Tuning a minibinder against a MucBP domain

The target is a MucBP domain-containing protein from Bacilli, and the sequence used here may be just one domain of it. The binding site combines a short stretch of strand with exposed loops, one rich in proline and serine, another mixing aspartates with hydrophobic residues.

Target sequence: KLPTNSKGTLTGQAQTVTYVYTKNPVKAADVTVNYVDEDGKAIPSVSPQTISGNVGDSYDTTTDVYKLAIDGYTLDERKLPTNSKGTLTGQAQTVTYVYTKNPVKAADVT

The starting binder, a helical design of 94 residues: ESLIERIRRVNREAPVLAPVLDFLLAMVREEEAAGELSDAEIEAEIVEQLSAQVRILSRNLRRAIRKGEDDENAFRMVLRNIRNIRRFIRRLQQ

Co-folded model of the target and the binder:
């Protein structure tokens, strides 16, 4: 435990005191990764994901685990989020990927 | 106990990410308003959609690993999400 004495007076000697502190990470607010269709509606069976970490950590949603390939849908490359990569902070952030539903062919008769 | 109350109770025991829970509750409210499915049918739909989500996440994770992506923190978080969803399904079906 470190001594504290804000009113002490020392005479005649300069000293260097080195204290070793354990760095305490600061938990960041989450980044939420959303998956929506062209109307902004949630895509069935694809709920949002969450990126957690400490303030100052980098995040990158352009990887396959976040920029999902979703059967029956095509990613709309014209509407890519501008914040797909960034830094975790004390403020919540949202990254949204927009998809267009692929045309459905008539089902095979079984 | 209503289906919404049951989902909230299961989530206290086997938590999923908040956006996942919000997605589930919205789906249940929409289905109840439509009035076409019983509670058992809505529960079956929940399990189907969560299972599909696990499959989509797992497939994309495997693809990321095959491509040599190396974001270990992201992999850990995605795996945790998958595990939590599987645990939720097990508890919901008990």
């Amino acid at each position: 435990k470190l001594p504290t004495n804000s009113k002490g007076t020392l005479t005649g000697q300069a000293q260097t005191v080195t204290y070793v502190y354990t760095k305490n990470p600061v938990k960041a607010a989450d980044v939420t990764v959303n998956y929506v269709d062209e109307d902004g509606k949630a895509i069935p069976s694809v709920s949002p994901q969450t990126i957690s970490g400490n303030v100052g950590d980098s995040y990158d949603t352009t990887t396959d685990v976040y920029k999902l390939a979703i059967d029956g849908y095509t990613l709309d490359e014209r509407k890519l989020p501008t914040n797909s990569k960034g830094t975790l902070t004390g403020q919540a952030q949202t990254v949204t990927y927009v998809y267009t539903k692929n045309p459905v062919k008539a089902a095979d008769v079984t | 106990e209503s289906l919404i109350e049951r989902i909230r109770r299961v989530n206290r025991e086997a938590p999923v990410l908040a956006p996942v829970l919000d997605f589930l509750l919205a789906m249940v409210r929409e289905e109840e308003a439509a009035g076409e499915l019983s509670d058992a049918e809505i529960e079956a739909e929940i399990v189907e959609q969560l299972s599909a989500q696990v499959r989509i996440l797992s497939r994309n994770l495997r693809r990321a690993i095959r491509k040599g992506e190396d974001d270990e923190n992201a992999f850990r978080m995605v795996l945790r999400n998958i595990r939590n969803i599987r645990r939720f399904i097990r508890r919901l079906q008990q």

The binder's second helix lies against the target's Ser47 and Pro48. Its third runs from the target's Ser45 across Leu68 to Asp64, and its fourth covers the target's Ile51, Val65 and Tyr66. All structures and effects described here come from computation, and none has been confirmed by experiment. Each candidate changes the binder and is compared with the baseline, the best design so far.

The first candidate, Ala74Arg, is expected to reduce affinity. The binder's Ala74, in the fourth helix, rests against the target's Tyr66. Arginine keeps that contact and adds a hydrogen bond to the backbone of the target's Ser52, but the binder's Glu69 stops packing against the target's Asp64. The long, charged side chain may cost more to accommodate than its new bond repays. The starting design remains the baseline.

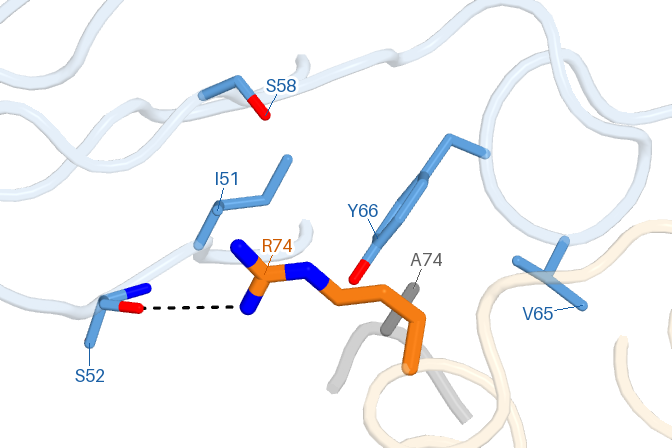
Ala74Arg near the target's Ser52 and Tyr66, with the old side chain in gray, the new one in orange and target residues in blue. Only one of the repeated predictions is pictured each time, with dashes for its possible hydrogen bonds; the text goes by what most predictions agree on, which may be fewer bonds.

Phe23Trp, Glu69Gln and Met77Leu together come out ahead in the prediction. In the second helix, phenylalanine touches only the target's Ser47, whereas tryptophan also covers Val46 and hydrogen bonds to the Pro44 backbone. The binder's Gln69, in a loop, keeps glutamate's contacts with the target's Thr63 and Asp64 without placing a negative charge beside that aspartate. Leu77, in the fourth helix, holds on to the target's Ile51 but lets go of Ser52. The credit cannot be divided, and all three changes enter the baseline.

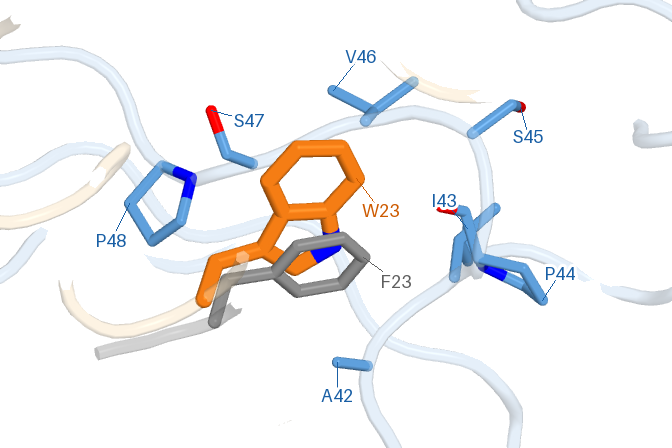
Phe23Trp beside the target's Pro44, Val46 and Ser47.

Combining Pro19Phe, Ile56Ala and Arg63Leu is expected to reduce affinity sharply. Phenylalanine adds the target's Thr32 to proline's contact with Pro48. In the third helix, however, alanine hardly reaches the target's Val46, which isoleucine packs against, and leucine cannot keep arginine's salt bridge to Asp64. Thinner packing or the loss of proline's shaping of the second helix could contribute.

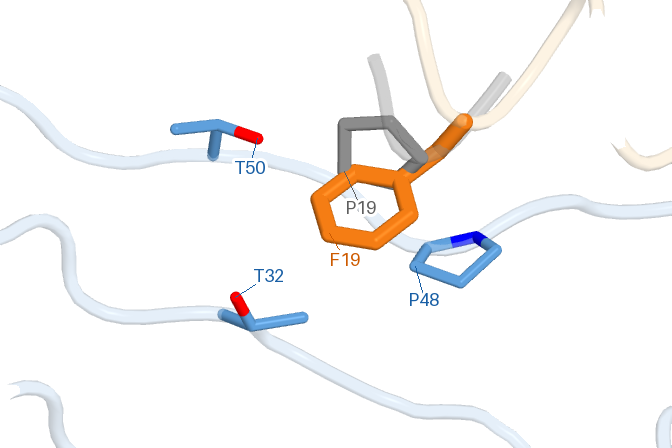
Pro19Phe with the target's Thr32, Pro48 and Thr50.

With Trp23Gln, Lys67Arg and Asn81Arg, predicted affinity is about level, so the baseline stays. Glutamine gives up tryptophan's bond to the target's Pro44 backbone and its packing on Val46, instead hydrogen bonding to the Val46 backbone and to Ser47. Arg67 preserves lysine's salt bridge to the target's Asp64, and Arg81 bonds to the target's Gln49, which asparagine only grazes. Polar contacts may be making up for lost packing.

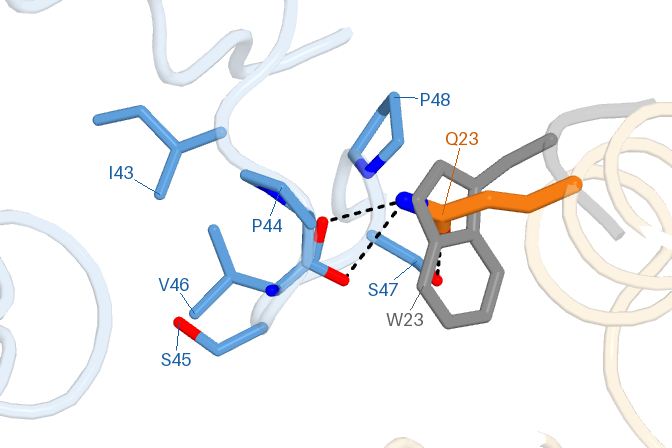
Trp23Gln along the target's loop from Ile43 to Pro48.

Arg63Tyr on its own leaves predicted affinity essentially unchanged and is not kept. Tyrosine still lies against the target's Asp64 but forms no salt bridge, while the binder's second helix picks up a little packing. That suggests the charge pair is dispensable, perhaps because the binder's Lys67 engages the same aspartate.

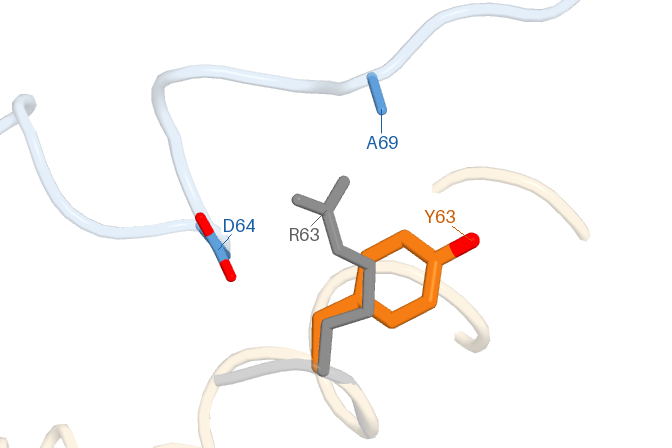
Arg63Tyr next to the target's Asp64 and Ala69.

A candidate carrying Val20Lys, Asn60Tyr and Ala64His falls far behind in the prediction. It has no reliable binding pose, so only the old contacts can be read. The binder's Asn60 sits on the target's Leu68 and hydrogen bonds to the Ala69 backbone. The binder's Val20 skims the target's Ser47 and Pro48, and its Ala64 skims Asp64 and Val65. All three replacements are larger, making crowding a plausible cause.

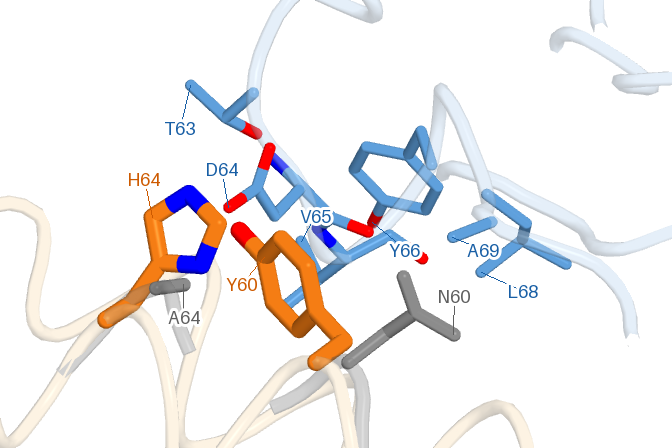
Asn60Tyr and Ala64His, laid onto the baseline's pose, near the target's Asp64, Val65, Leu68 and Ala69.

Next, Gln53Arg, Leu61Lys and Arg63Ala are expected to reduce affinity substantially. Like glutamine, Arg53 hydrogen bonds to the target's Ser47, but its backbone partner shifts from Ser47 to Pro44. Lys61 brings a charge against the target's hydrophobic Val65, previously met by leucine, and Ala63 drops the salt bridge to Asp64. The binder's Leu57 also loses the target's Leu68. A charge on that nonpolar patch is one suspect among several.

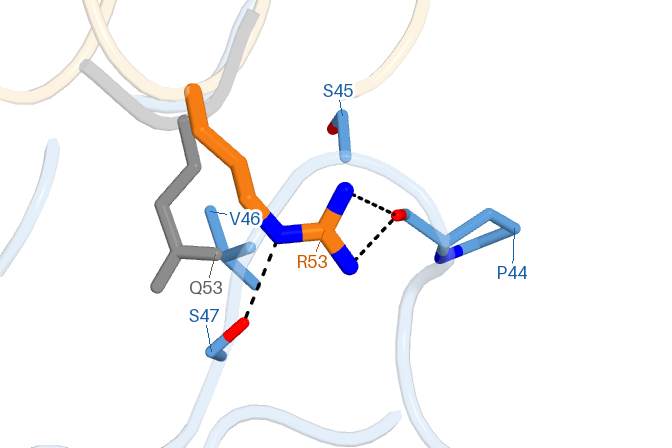
Gln53Arg beside the target's Pro44, Ser45, Val46 and Ser47.

Val20Ser, Gln53Met and Asn60Trp come out far behind in the prediction. No dependable pose emerges. Methionine lacks the polar tip that lets the binder's Gln53 bond to the target's Ser47, tryptophan is much bulkier than the asparagine lying on Leu68, and serine removes a nonpolar group near Pro48. Any of these could matter.

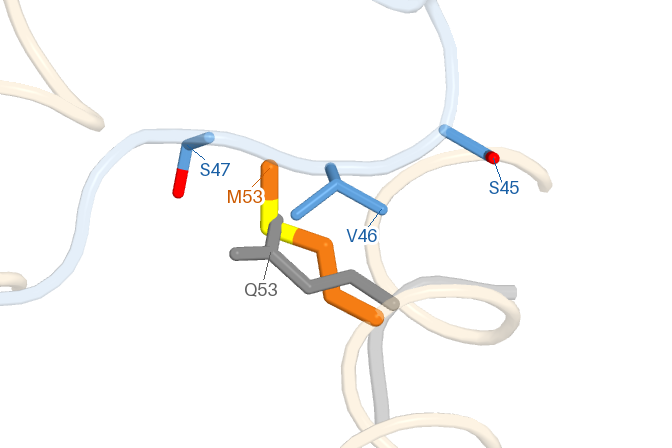
Gln53Met, laid onto the baseline's pose, with the target's Ser45, Val46 and Ser47.

For Gln53Gly, Asn60Phe and Asn81Arg, the expected result is a steep reduction in affinity. The binder's placement is again uncertain. Glycine offers no side chain to the target's Ser47 and can loosen a helix, while phenylalanine cannot reproduce asparagine's side-chain hydrogen bonding beside the target's Ala69. Arg81 has already appeared in a level candidate, so suspicion falls on the other two.

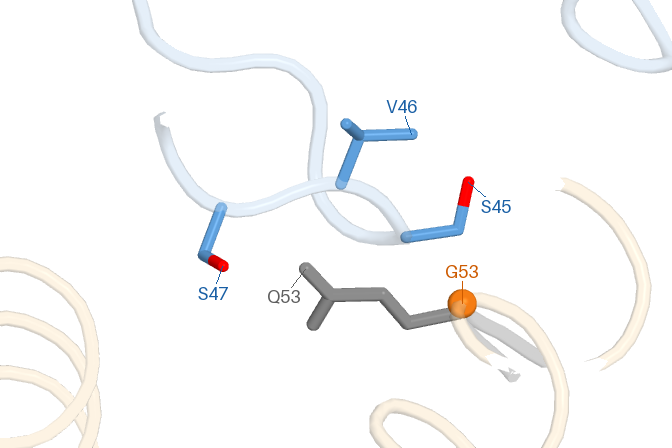
Gln53Gly, laid onto the baseline's pose, facing the target's Ser45, Val46 and Ser47.

The trio of Arg63Tyr, Ala74Thr and Val78Trp lands far behind in the prediction. It yields no trustworthy pose. Since Tyr63 is tolerated alone, the fourth helix is the likelier source. There the binder's Ala74 and Val78 fit against the target's Tyr66, with Val78 also touching Val65, and a branched threonine and a large tryptophan may not have room.

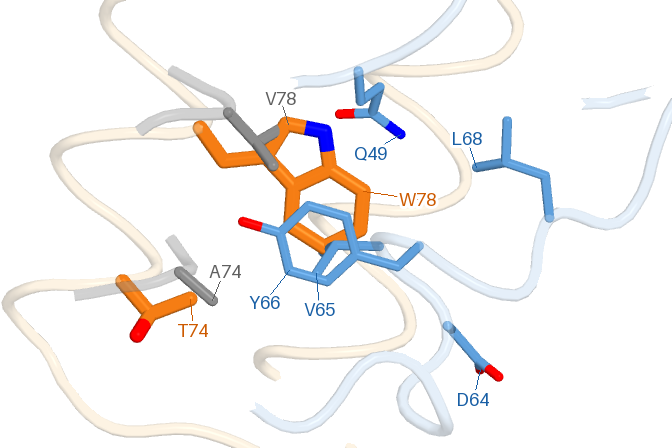
Val78Trp and Ala74Thr, laid onto the baseline's pose, near the target's Val65, Tyr66 and Leu68.

Val20Asn with Leu57Trp and Asn81Leu is expected to reduce affinity greatly. Asn20 gains a hydrogen bond to the target's Ser47, but the binder's Trp23 and Gln53 both stop packing on that serine. Leucine at binder position 57 spans the target's Gln49 and Leu68, whereas tryptophan keeps only Leu68. Leu81 finds no lasting partner. The large ring may be disturbing the fit in the middle of the interface.

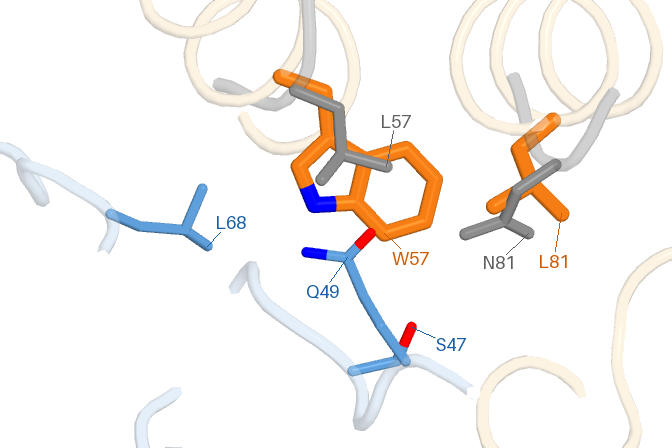
Leu57Trp and Asn81Leu with the target's Ser47, Gln49 and Leu68.

Leu57Ile, Arg59Met and Arg63Tyr together finish far behind in the prediction. The complex cannot be modelled with confidence. Isoleucine branches closer to the backbone than leucine, which could spoil the fit against the target's Gln49 and Leu68. Methionine removes the binder's salt bridge to Asp71, on top of the one to Asp64 that Tyr63 gives up. Shape and charge effects cannot be separated here.

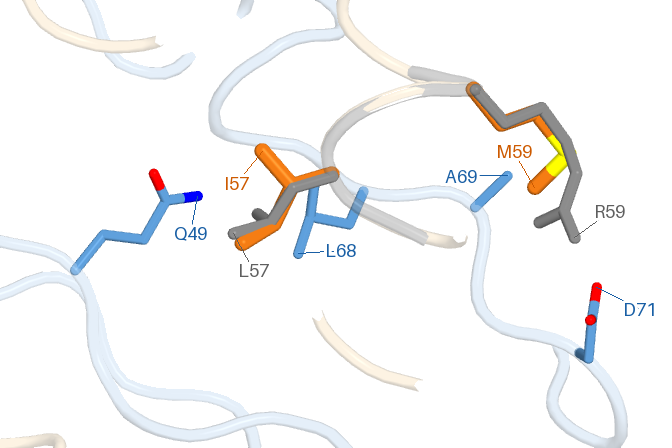
Leu57Ile and Arg59Met, laid onto the baseline's pose, near the target's Gln49, Leu68 and Asp71.

Arg63Gln makes no real difference to predicted affinity, and arginine stays. Glutamine loses the salt bridge and scarcely meets the target's Asp64, while the binder's Arg59 gains a bond to the target's Ala69 backbone. As with tyrosine, the interface seems able to spare this charge.

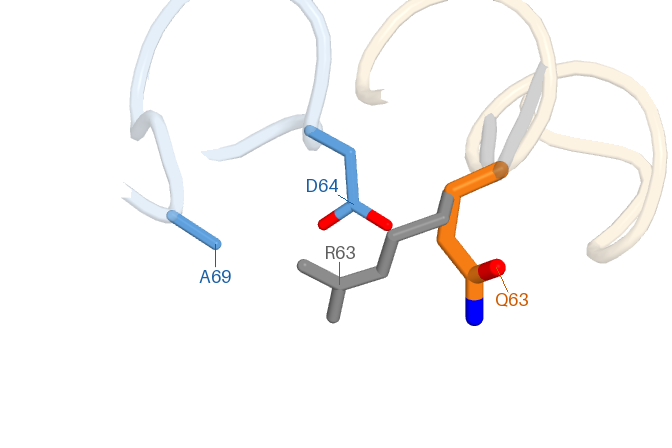
Arg63Gln near the target's Asp64 and Ala69.

The single change Gln53Ser is expected to enhance affinity. Serine retains glutamine's hydrogen bonds to the side chain and backbone of the target's Ser47, along with the packing on Val46, and its own backbone now bonds to that of Ser45. The binder's Leu17, Pro19 and Val20 also gain packing on the target's Thr50, Thr32 and Ser47, respectively. A shorter side chain that can still hydrogen bond probably lets the surfaces settle closer. Ser53 joins the baseline.

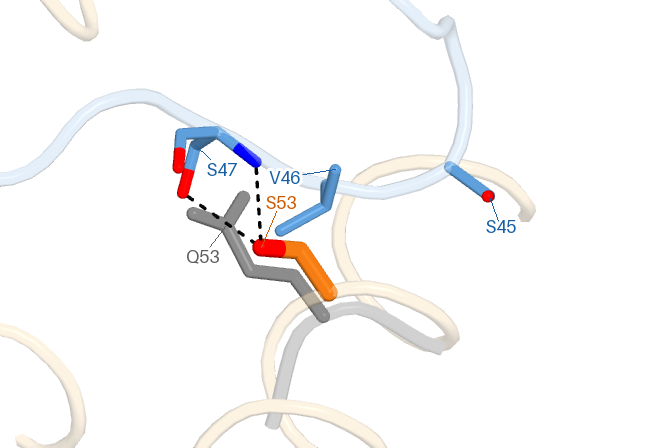
Gln53Ser against the target's Ser45, Val46 and Ser47.

Leu17Ser, Ala52Ser and Asn81Gln roughly tie with the new baseline in the prediction and are left out. In a binder loop, Ser17 gives up most of leucine's contact with the target's Thr50. The binder's Ser52 adds a backbone hydrogen bond to alanine's packing on the target's Ser45, and Gln81 reaches far enough to pack on the target's Gln49. Small gains and losses may cancel.

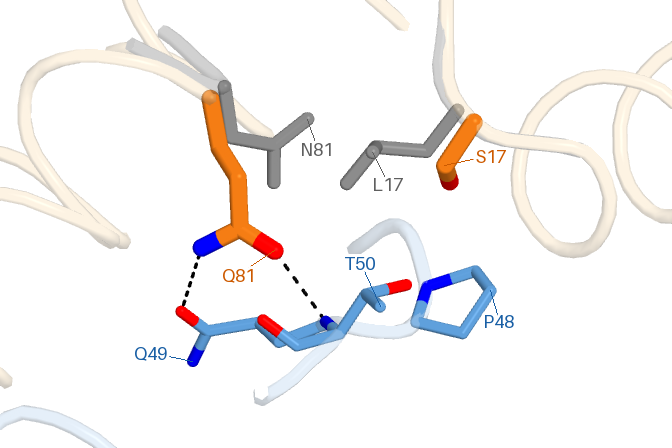
Asn81Gln and Leu17Ser with the target's Pro48, Gln49 and Thr50.

Changing the binder with Gln49Tyr has a neutral predicted effect, so the baseline holds. Both side chains rest on the target's Pro44 from the third helix. Aromatic rings often pair well with proline, but this one finds no additional partner.

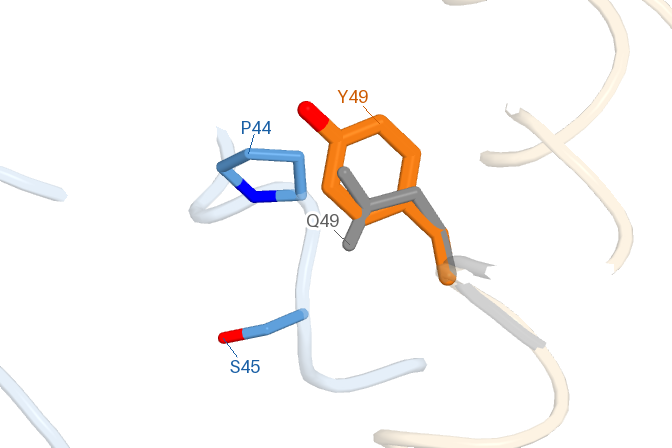
Gln49Tyr beside the target's Pro44 and Ser45.

Trp23Ser, Ala52Leu and Phe75Tyr come out behind in the prediction. In this baseline, the binder's Trp23 covers the target's Pro44, Val46, Ser47 and Pro48 and bonds to the Ile43 backbone, whereas serine only brushes Pro48. Leu52 and Tyr75 keep their predecessors' contacts with the target's Ser45 and Val65. Lost reach at position 23 is the likeliest explanation, and fits the earlier tolerance of the longer glutamine.

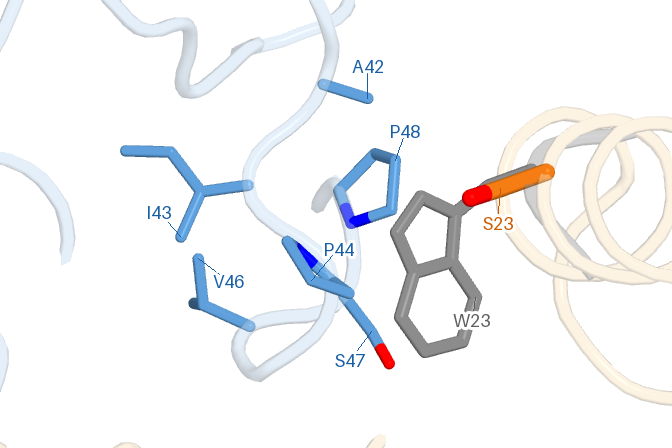
Trp23Ser facing the target's loop from Ala42 to Pro48.

Affinity is expected to hold steady with Trp23Phe, Lys67Arg and Gln69Glu, and the baseline is retained. Phenylalanine loses the bond to the target's Ile43 but covers the same loop and adds Ala42. Arg67 keeps the salt bridge to the target's Asp64, and Glu69 returns a negative charge beside it. Two earlier changes are reversed without a clear cost, so neither Trp23 nor Gln69 looks essential in this setting.

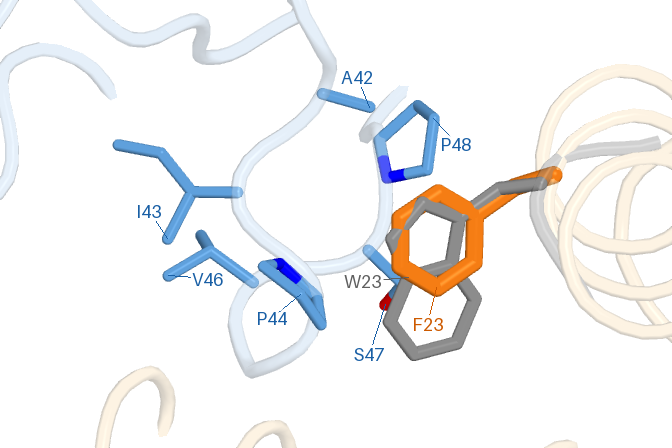
Trp23Phe with the target's Ala42, Ile43, Pro44, Val46, Ser47 and Pro48.

Val20Pro is expected to reduce affinity. Valine now packs on the target's Ser47 and Pro48, while proline makes only glancing contact with them and with Thr50. The binder's Trp23 also loses its bond to the target's Ile43. A second proline directly after the binder's Pro19 may distort this helix, and valine stays.

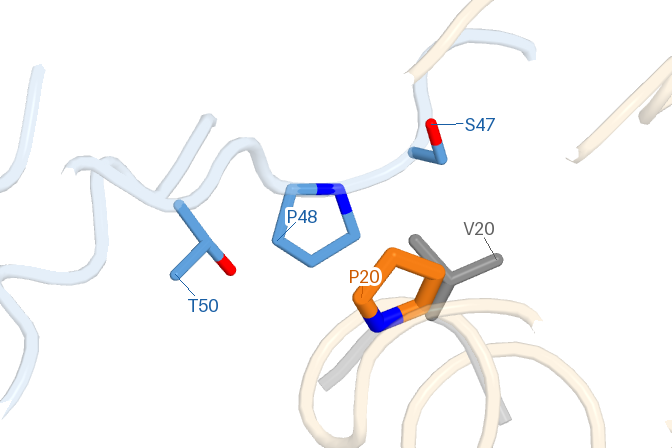
Val20Pro near the target's Ser47, Pro48 and Thr50.

The best design overall carries Phe23Trp, Gln53Ser, Glu69Gln and Met77Leu. It comes out far ahead of the start in the prediction, with a confidently modelled interface.

Its sequence: ESLIERIRRVNREAPVLAPVLDWLLAMVREEEAAGELSDAEIEAEIVEQLSASVRILSRNLRRAIRKGQDDENAFRLVLRNIRNIRRFIRRLQQ

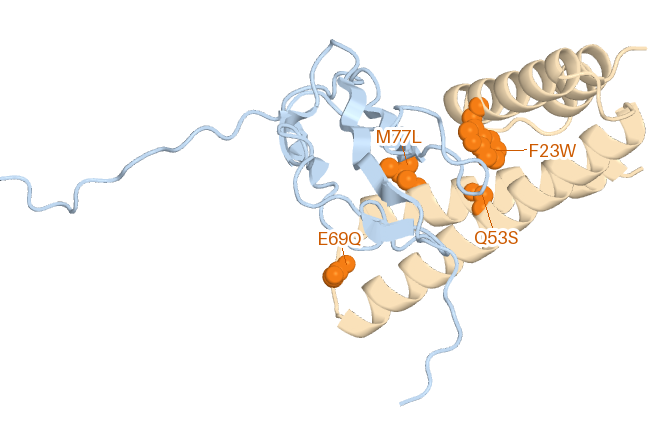
The final complex, with the target in pale blue, the binder in pale orange and side chains that differ from the start as orange spheres.

The predictions favor a close fit to the target's loop from Ile43 to Pro48. The clearest evidence is for a small hydrogen-bonding serine at binder position 53, facing the target's Ser47. Position 23 appears to need reach, supplied by tryptophan, phenylalanine or, in one combination, glutamine. Valine is preferred to proline at position 20.

Around the target's Val65, Tyr66 and Leu68, the predictions favor keeping the binder's modest nonpolar side chains, Leu57, Leu61, Ala74 and Val78, along with Asn60 for its bond to the target's Ala69 backbone. Arginine at position 74 is disfavored on its own. Aromatic rings at 57, 60 or 78 and lysine at 61 are also best avoided, though each appears only alongside other changes.

At the target's acidic edge, the favored design keeps Arg59 against Asp71 and lysine at position 67 against Asp64, where arginine also serves. Binder positions 63 and 49 are more forgiving. Across the site, an added hydrogen bond is no guarantee of better predicted affinity, and side chains sized to preserve the surrounding packing are the safer choice.